Biochemist: The target is the Tox-PL domain-containing protein from Paenibacillus, and the binder is an antibody Fv made of VH and VL, each numbered straight along its own chain.
Target sequence: MHEKNPETIPDQNCTLCTIAGLHIPALTPYQVFEQTGYMDGPPHDSEAISAMLVTMKMSDGSYERFATLEEAERAMLQFGDNQKFCVGYASDQDVGHMVAAQKAMGGMYYYDFQNSTHAQLPTSTGYKFYVWPIYS
Starting binder: VH: EVKLEESGAELVRPGASVTLSCAASGYTFTDSLMHWVKQPPVGGLEWIGTLHPRVGYTAYNQNFKGRATLTADKSSSTAYMELRSLTSEDSAVYYCTRRDDDEDSEYLSNALYYWGQGTSVTVSS VL: DIQMTQSPSSLSASLGGKVTITCQSSQDNSFMYGWYQHKPGKGPRLLIHYFDRLEPDIPSRFSGSGSGRDYSFSISNLEPEDTATYYCLQRYRALRTFGAGTKLELK
Every structure and every binding effect discussed here is computed, not measured. The first round makes one swap in the third CDR loop of VH, Asn110Ile. In the starting design, the Asn110 side chain hydrogen-bonds to the backbone of target Tyr63 and rests against target Ser62. What happens with isoleucine there?

Structural biologist: The swap is expected to reduce affinity severely, so the starting design remains the template. The model no longer places the complex with confidence, which leaves no new contacts to read. A likely reason is that isoleucine's side chain is purely hydrocarbon and cannot replace the hydrogen bond to Tyr63.

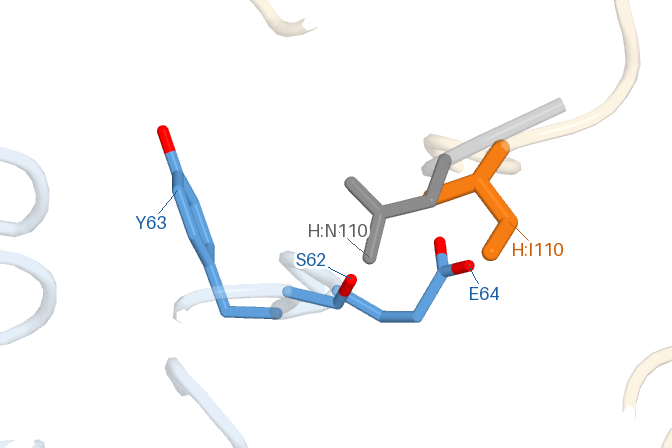
VH Asn110Ile in close-up, with the old side chain in gray, the new one in orange and target residues Ser62, Tyr63 and Glu64 in blue. These views use one predicted model apiece and draw its polar contacts as dashes; a bond that most other predictions lack is treated as absent in the text.

Biochemist: The next round makes two swaps together, VH Arg99Leu and VL Arg91Lys. VH Arg99, in the third CDR loop, forms a salt bridge with target Glu47, and also hydrogen-bonds to and lies against target Tyr63. VL Arg91, in that chain's third CDR loop, has a salt bridge with target Asp60 and a hydrogen bond to target Ser62. How does the pair do?

Structural biologist: Together they are expected to give a far weaker binder, and the template stays as it was. Again the predicted placement is too uncertain to yield contacts. Leucine has no charge to offer Glu47, whereas lysine keeps its positive charge, so the VH swap is the natural suspect. This round alone cannot separate the two, however.

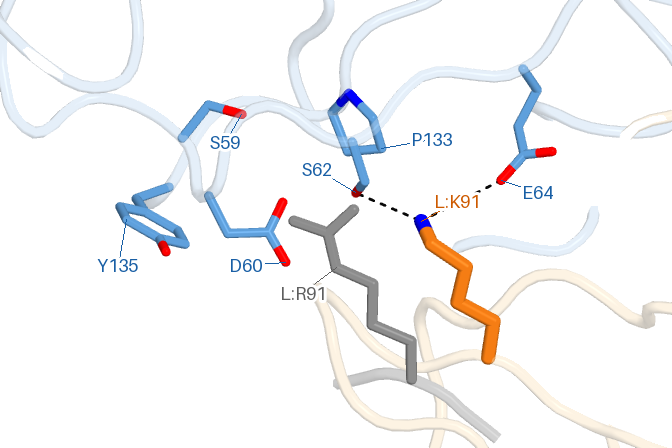
VL Arg91Lys in close-up, with target residues Ser59, Asp60, Ser62, Glu64, Pro133 and Tyr135.

Biochemist: Then take VL position 91 by itself, with Arg91Ala. This removes the whole charged side chain that reaches target Asp60 and Ser62. Does the interface need it?

Structural biologist: Apparently not much: affinity is expected to stay about the same, and the template is unchanged. Alanine makes no lasting contact with the target. VL Arg96 also forms a salt bridge with Asp60 in the starting design, so it may cover for the missing charge.

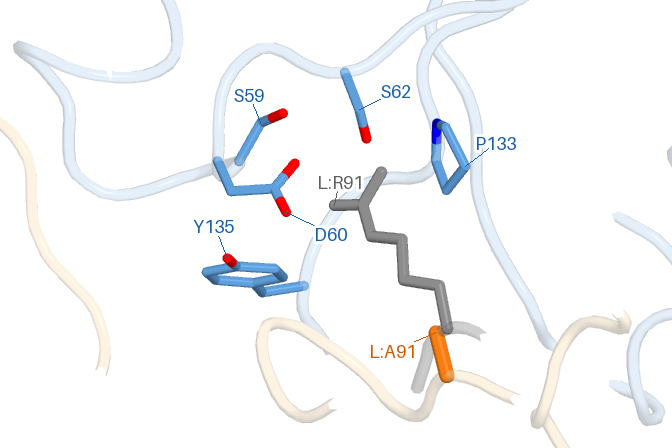
VL Arg91Ala in close-up, with target residues Ser59, Asp60, Ser62, Pro133 and Tyr135.

Biochemist: The following round pairs VH Leu33Met with VL Arg93Lys. VH Leu33, in the first CDR loop, sits against target Ser62, while VL Arg93, in the third, lies along target Tyr135. Both swaps are conservative. Do they matter?

Structural biologist: The pair is expected to enhance affinity, so both swaps enter the template. VH Met33 now sits against target Asp60, and VL Lys93 keeps its place along Tyr135. VH Asp31 also no longer shows up as a negative charge crowding target Glu47, and easing that repulsion may help. Neither swap can be credited separately.

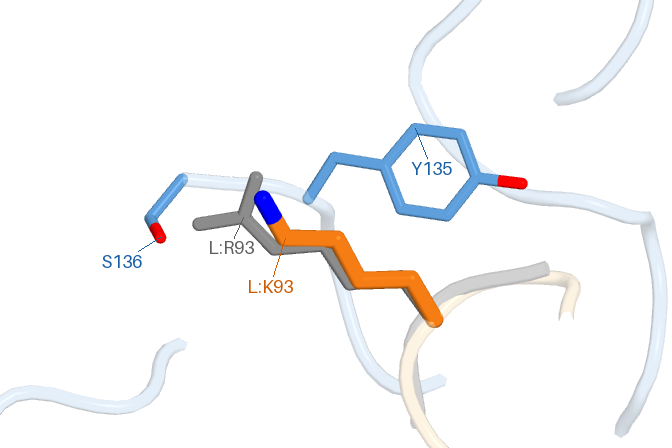
VL Arg93Lys in close-up, with target residues Tyr135 and Ser136.

Biochemist: On that new template comes VH Ser32Gly, again in the first CDR loop. Ser32 has no lasting contact with the target, so what can trimming it do?

Structural biologist: More than its position suggests: the swap is expected to enhance affinity, and Gly32 joins the template. Yet the contacts don't account for it. Gly32 merely grazes target Glu47, and VL Ala94 gains contact with Asp60. Against that, VH Asp31 is again close to the like-charged Glu47, and VH Arg99 loses its hydrogen bonds and packing at Tyr63. Glycine's extra backbone freedom may let the loop settle better, but that is only a guess.

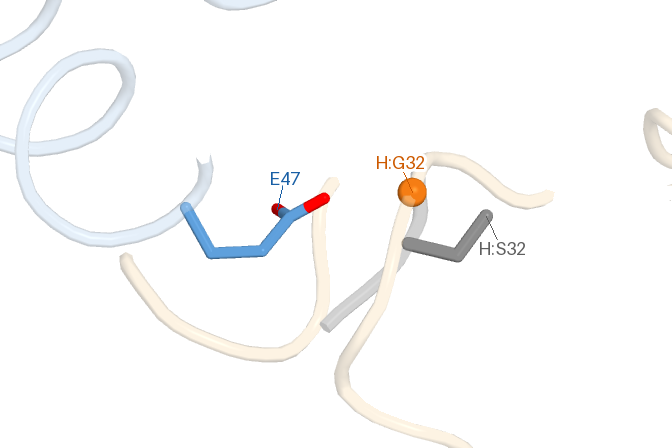
VH Ser32Gly in close-up, with target residue Glu47.

Biochemist: Next is VL Lys93Phe, at a position already changed once. Lys93 lies along target Tyr135, and phenylalanine would set one aromatic ring near another. Is that an upgrade?

Structural biologist: No, it is expected to reduce affinity sharply, and Lys93 stays in the template. Phe93 does still touch Tyr135, and the backbone of VL Ala94 gains a hydrogen bond to Asp60. Elsewhere, VH Tyr107 loses its contact with target Phe66, the VH Asn110 backbone loses its hydrogen bond to target Glu64, and VL Asp28 loses its backbone pairing with target Gly80. Arginine and lysine are both accepted here, so the missing positive charge may be part of the problem.

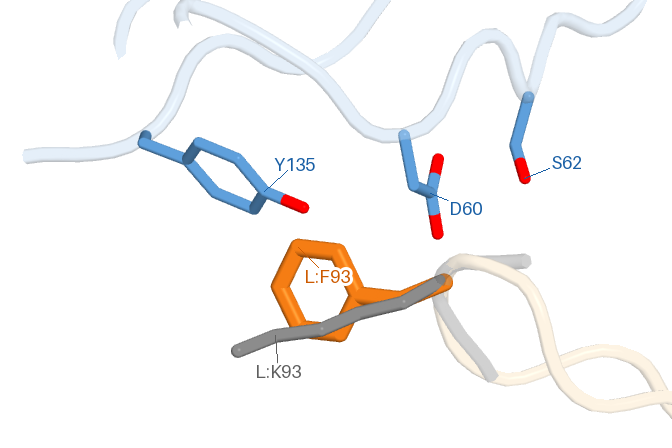
VL Lys93Phe in close-up, with the old binder laid onto the new pose and target residues Asp60, Ser62 and Tyr135.

Biochemist: Now the second CDR loop of VH, with Arg54Tyr. Arg54 lies against target Glu47. Can tyrosine take over?

Structural biologist: It is expected to be a much weaker binder, so Arg54 is kept. Tyr54 only brushes target Glu47 and Ala51, and the backbone pairing between VL Asp28 and Gly80 disappears too. Tyrosine has no positive charge to set beside the acidic Glu47, which probably explains some of the loss.

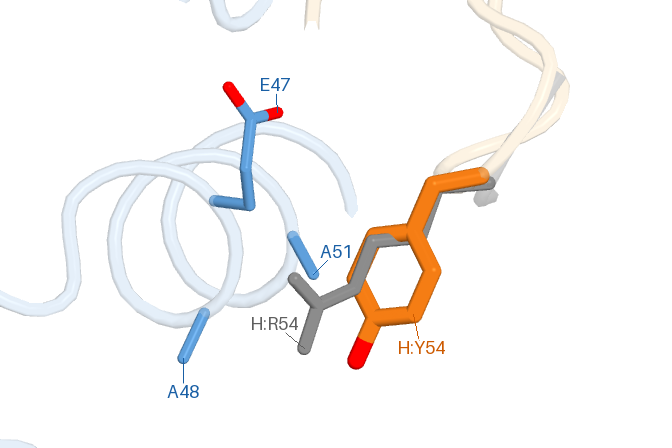
VH Arg54Tyr in close-up, with target residues Glu47, Ala48 and Ala51.

Biochemist: If Glu47 favors positive neighbors, VH Asp31 looks out of place, being a negative side chain pressed against it. This round tries Asp31Ser. Does removing the charge pay off?

Structural biologist: Affinity is expected to hold level, with no real gain or loss, and Asp31 remains in the template. Ser31 makes only glancing contact with Glu47. The relief from repulsion may be offset by the packing lost with a smaller side chain.

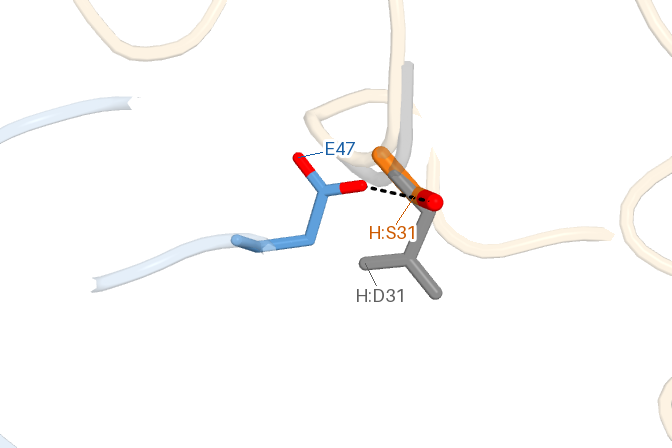
VH Asp31Ser in close-up, with target residue Glu47.

Biochemist: VL Arg91Lys returns, this time alone and on the current template. Arg91 still has its salt bridge with target Asp60 and its hydrogen bond to Ser62. What does the swap do without a partner?

Structural biologist: It is expected to leave affinity essentially unchanged, and Arg91 stays. Lys91 preserves both contacts and adds a hydrogen bond to target Tyr135, as its retained positive charge would allow. That shifts suspicion for the earlier paired loss towards VH Arg99Leu, though the template has changed since then.

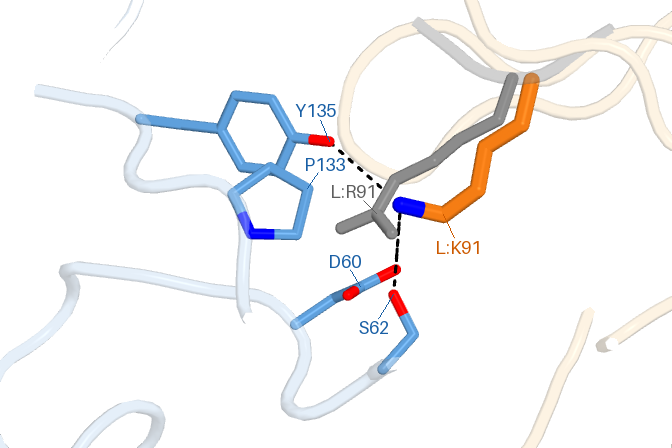
VL Arg91Lys in close-up on the later template, with target residues Asp60, Ser62, Pro133 and Tyr135.

Biochemist: Back in the third CDR loop of VH, the next swap is Ser109Gln. Ser109 only skims target Glu64. Could a longer polar side chain catch hold of it?

Structural biologist: It doesn't: the swap is expected to reduce affinity, and Ser109 is retained. Gln109 has no more than the same slight touch on Glu64. Meanwhile the neighboring Asn110 backbone loses its hydrogen bond to Glu64, VL Asp28 loses its pairing with Gly80, and VL Ala94 comes away from Asp60. The bulkier side chain may disturb the loop around it.

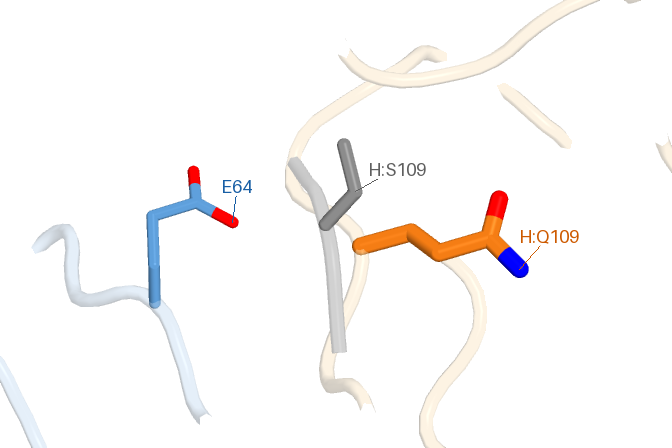
VH Ser109Gln in close-up, with target residue Glu64.

Biochemist: Another double round follows, with VH Leu108Pro and VL Ser30Gly. VH Leu108 rests on target Tyr63 and Arg65, and its backbone hydrogen-bonds with the backbone of Arg65. VL Ser30, in the first CDR loop, lightly touches target Gln78 and Phe79. What comes of the two together?

Structural biologist: They are expected to make a far weaker binder, and neither is carried forward. VH Pro108 still rests on Arg65 but loses Tyr63 and the backbone hydrogen bond, while VL Gly30 just touches Phe79. VH Arg99 regains Tyr63 and VL Phe31 reaches target Pro133, but VH Tyr107 leaves Phe66 and VL Asp28 leaves Gly80. Proline's rigid backbone is a plausible culprit, although the two swaps are never tested apart.

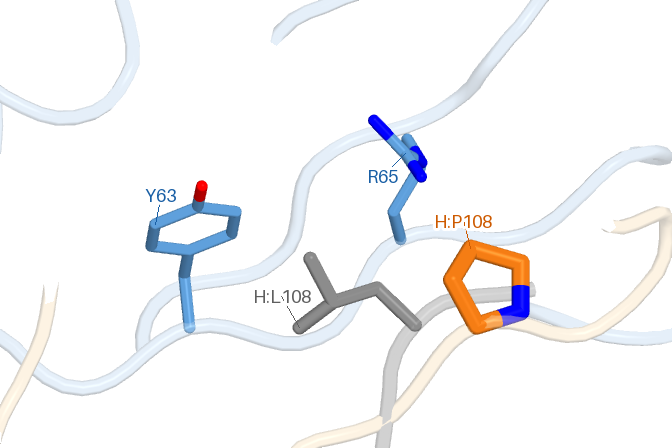
VH Leu108Pro in close-up, with target residues Tyr63 and Arg65.

Biochemist: Staying in the first CDR loop of VL, this round is Asn29Met. The Asn29 side chain hydrogen-bonds to the backbone of target Gly80. Is that bond essential?

Structural biologist: Seemingly not, since the swap is expected to be neutral for affinity; the template keeps Asn29. Met29 gives up the hydrogen bond and lies against target Gln83 instead. The new packing may roughly repay what is lost.

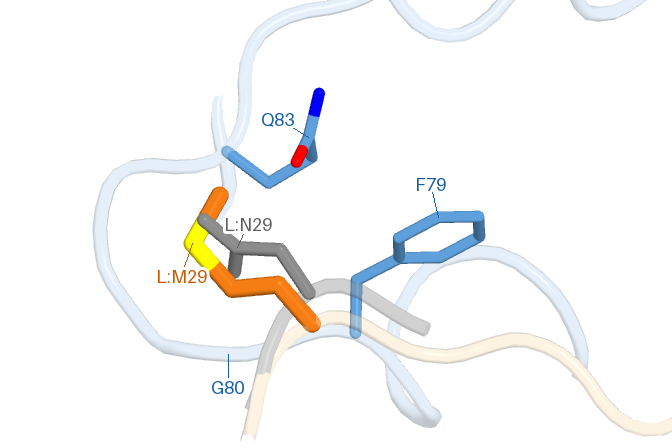
VL Asn29Met in close-up, with target residues Phe79, Gly80 and Gln83.

Biochemist: In the second CDR loop of VL, Tyr50Glu comes next. Tyr50 packs against target Ala75 and hydrogen-bonds to its backbone. Target Arg74 is nearby, so might a negative charge do better?

Structural biologist: It is expected to be a weaker binder, and Tyr50 stays. Glu50 does form a salt bridge with Arg74 and a hydrogen bond to target Gln78, and VL Phe51 moves onto Arg74. But the contacts with Ala75 go, as does the backbone pairing of VL Asp28 with Gly80. The new charge pair probably doesn't compensate for the lost aromatic packing.

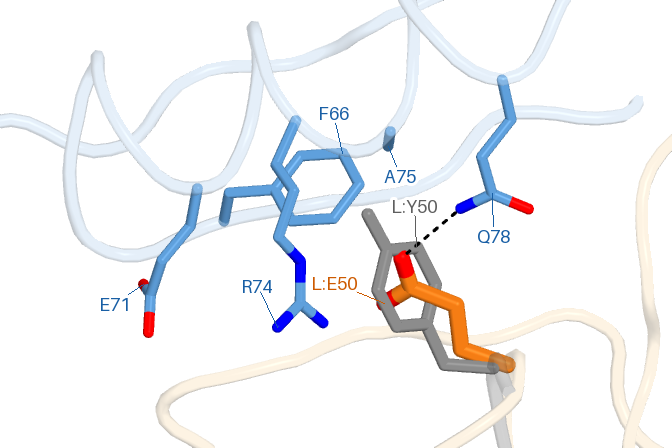
VL Tyr50Glu in close-up, with target residues Phe66, Glu71, Arg74, Ala75 and Gln78.

Biochemist: VH position 31 comes up again, with Asp31Tyr. The template's Asp31 still crowds target Glu47 with a matching negative charge. Does tyrosine behave any differently from serine?

Structural biologist: Yes, this swap is expected to enhance affinity, and Tyr31 enters the template. It packs against Glu47 without the repulsion, while VH Arg54 shifts from Glu47 to Ala51. Serine also removes the charge but brings no expected gain, so tyrosine's larger surface is probably what counts.

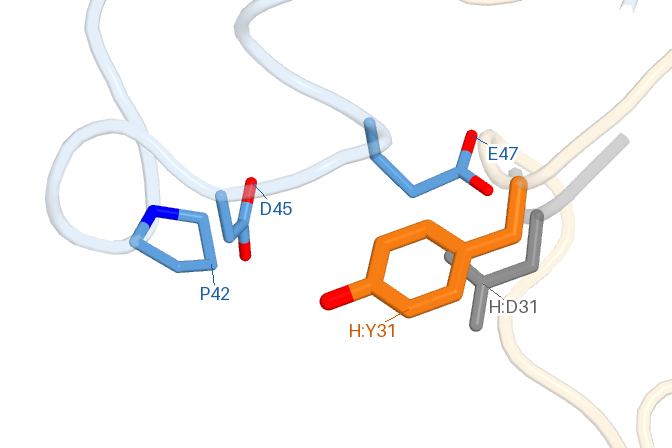
VH Asp31Tyr in close-up, with target residues Pro42, Asp45 and Glu47.

Biochemist: Where do the rounds end, and what is the best design?

Structural biologist: They end here, with this latest template as the best. It carries VH Asp31Tyr, Ser32Gly and Leu33Met plus VL Arg93Lys, and it is expected to be a far stronger binder than the starting design.
Final binder: VH: EVKLEESGAELVRPGASVTLSCAASGYTFTYGMMHWVKQPPVGGLEWIGTLHPRVGYTAYNQNFKGRATLTADKSSSTAYMELRSLTSEDSAVYYCTRRDDDEDSEYLSNALYYWGQGTSVTVSS VL: DIQMTQSPSSLSASLGGKVTITCQSSQDNSFMYGWYQHKPGKGPRLLIHYFDRLEPDIPSRFSGSGSGRDYSFSISNLEPEDTATYYCLQRYKALRTFGAGTKLELK

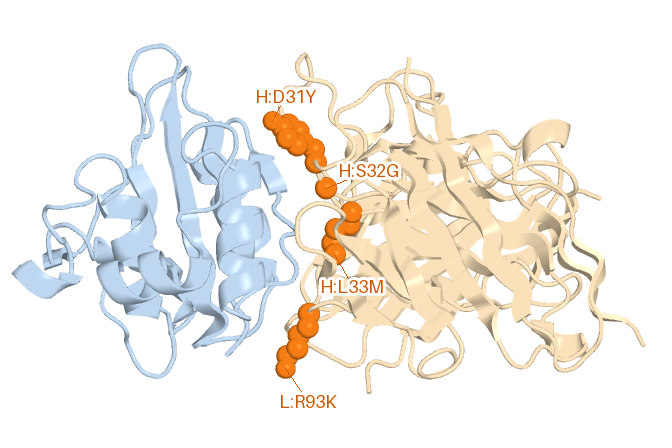
The whole final complex, with the target in pale blue, the binder in pale orange and the side chains that differ from the start as orange spheres.

Biochemist: So what does this target want from a binder?

Structural biologist: The predictions favor matching its charges. Around target Glu47, they favor positive side chains at VH 54 and 99 and a broad, uncharged aromatic at VH 31. The evidence for Arg99 comes from a paired round, so it is less certain. Target Asp60 suits the positive VL Arg91 and Arg96, though position 91 tolerates lysine and even alanine. On the other side, VL Asp52 answers target Arg74.

Biochemist: And the parts that don't depend on charge?

Structural biologist: The third CDR loop of VH lies along target residues 63 to 66, and it favors keeping Leu108, the small Ser109 and the polar Asn110. Isoleucine at 110 and glutamine at 109 are best avoided, and proline at 108 is suspect. In VL, an aromatic at 50 suits Ala75 better than an acid does, Phe31 fills the space by Glu64, Ala75 and Phe79, and position 29 accepts either a polar or a greasy side chain. Position 93 favors lysine over phenylalanine, even beside Tyr135. Glycine at VH 32 is favored for reasons the contacts leave open, and the gain from VH Met33 and VL Lys93 belongs to the pair.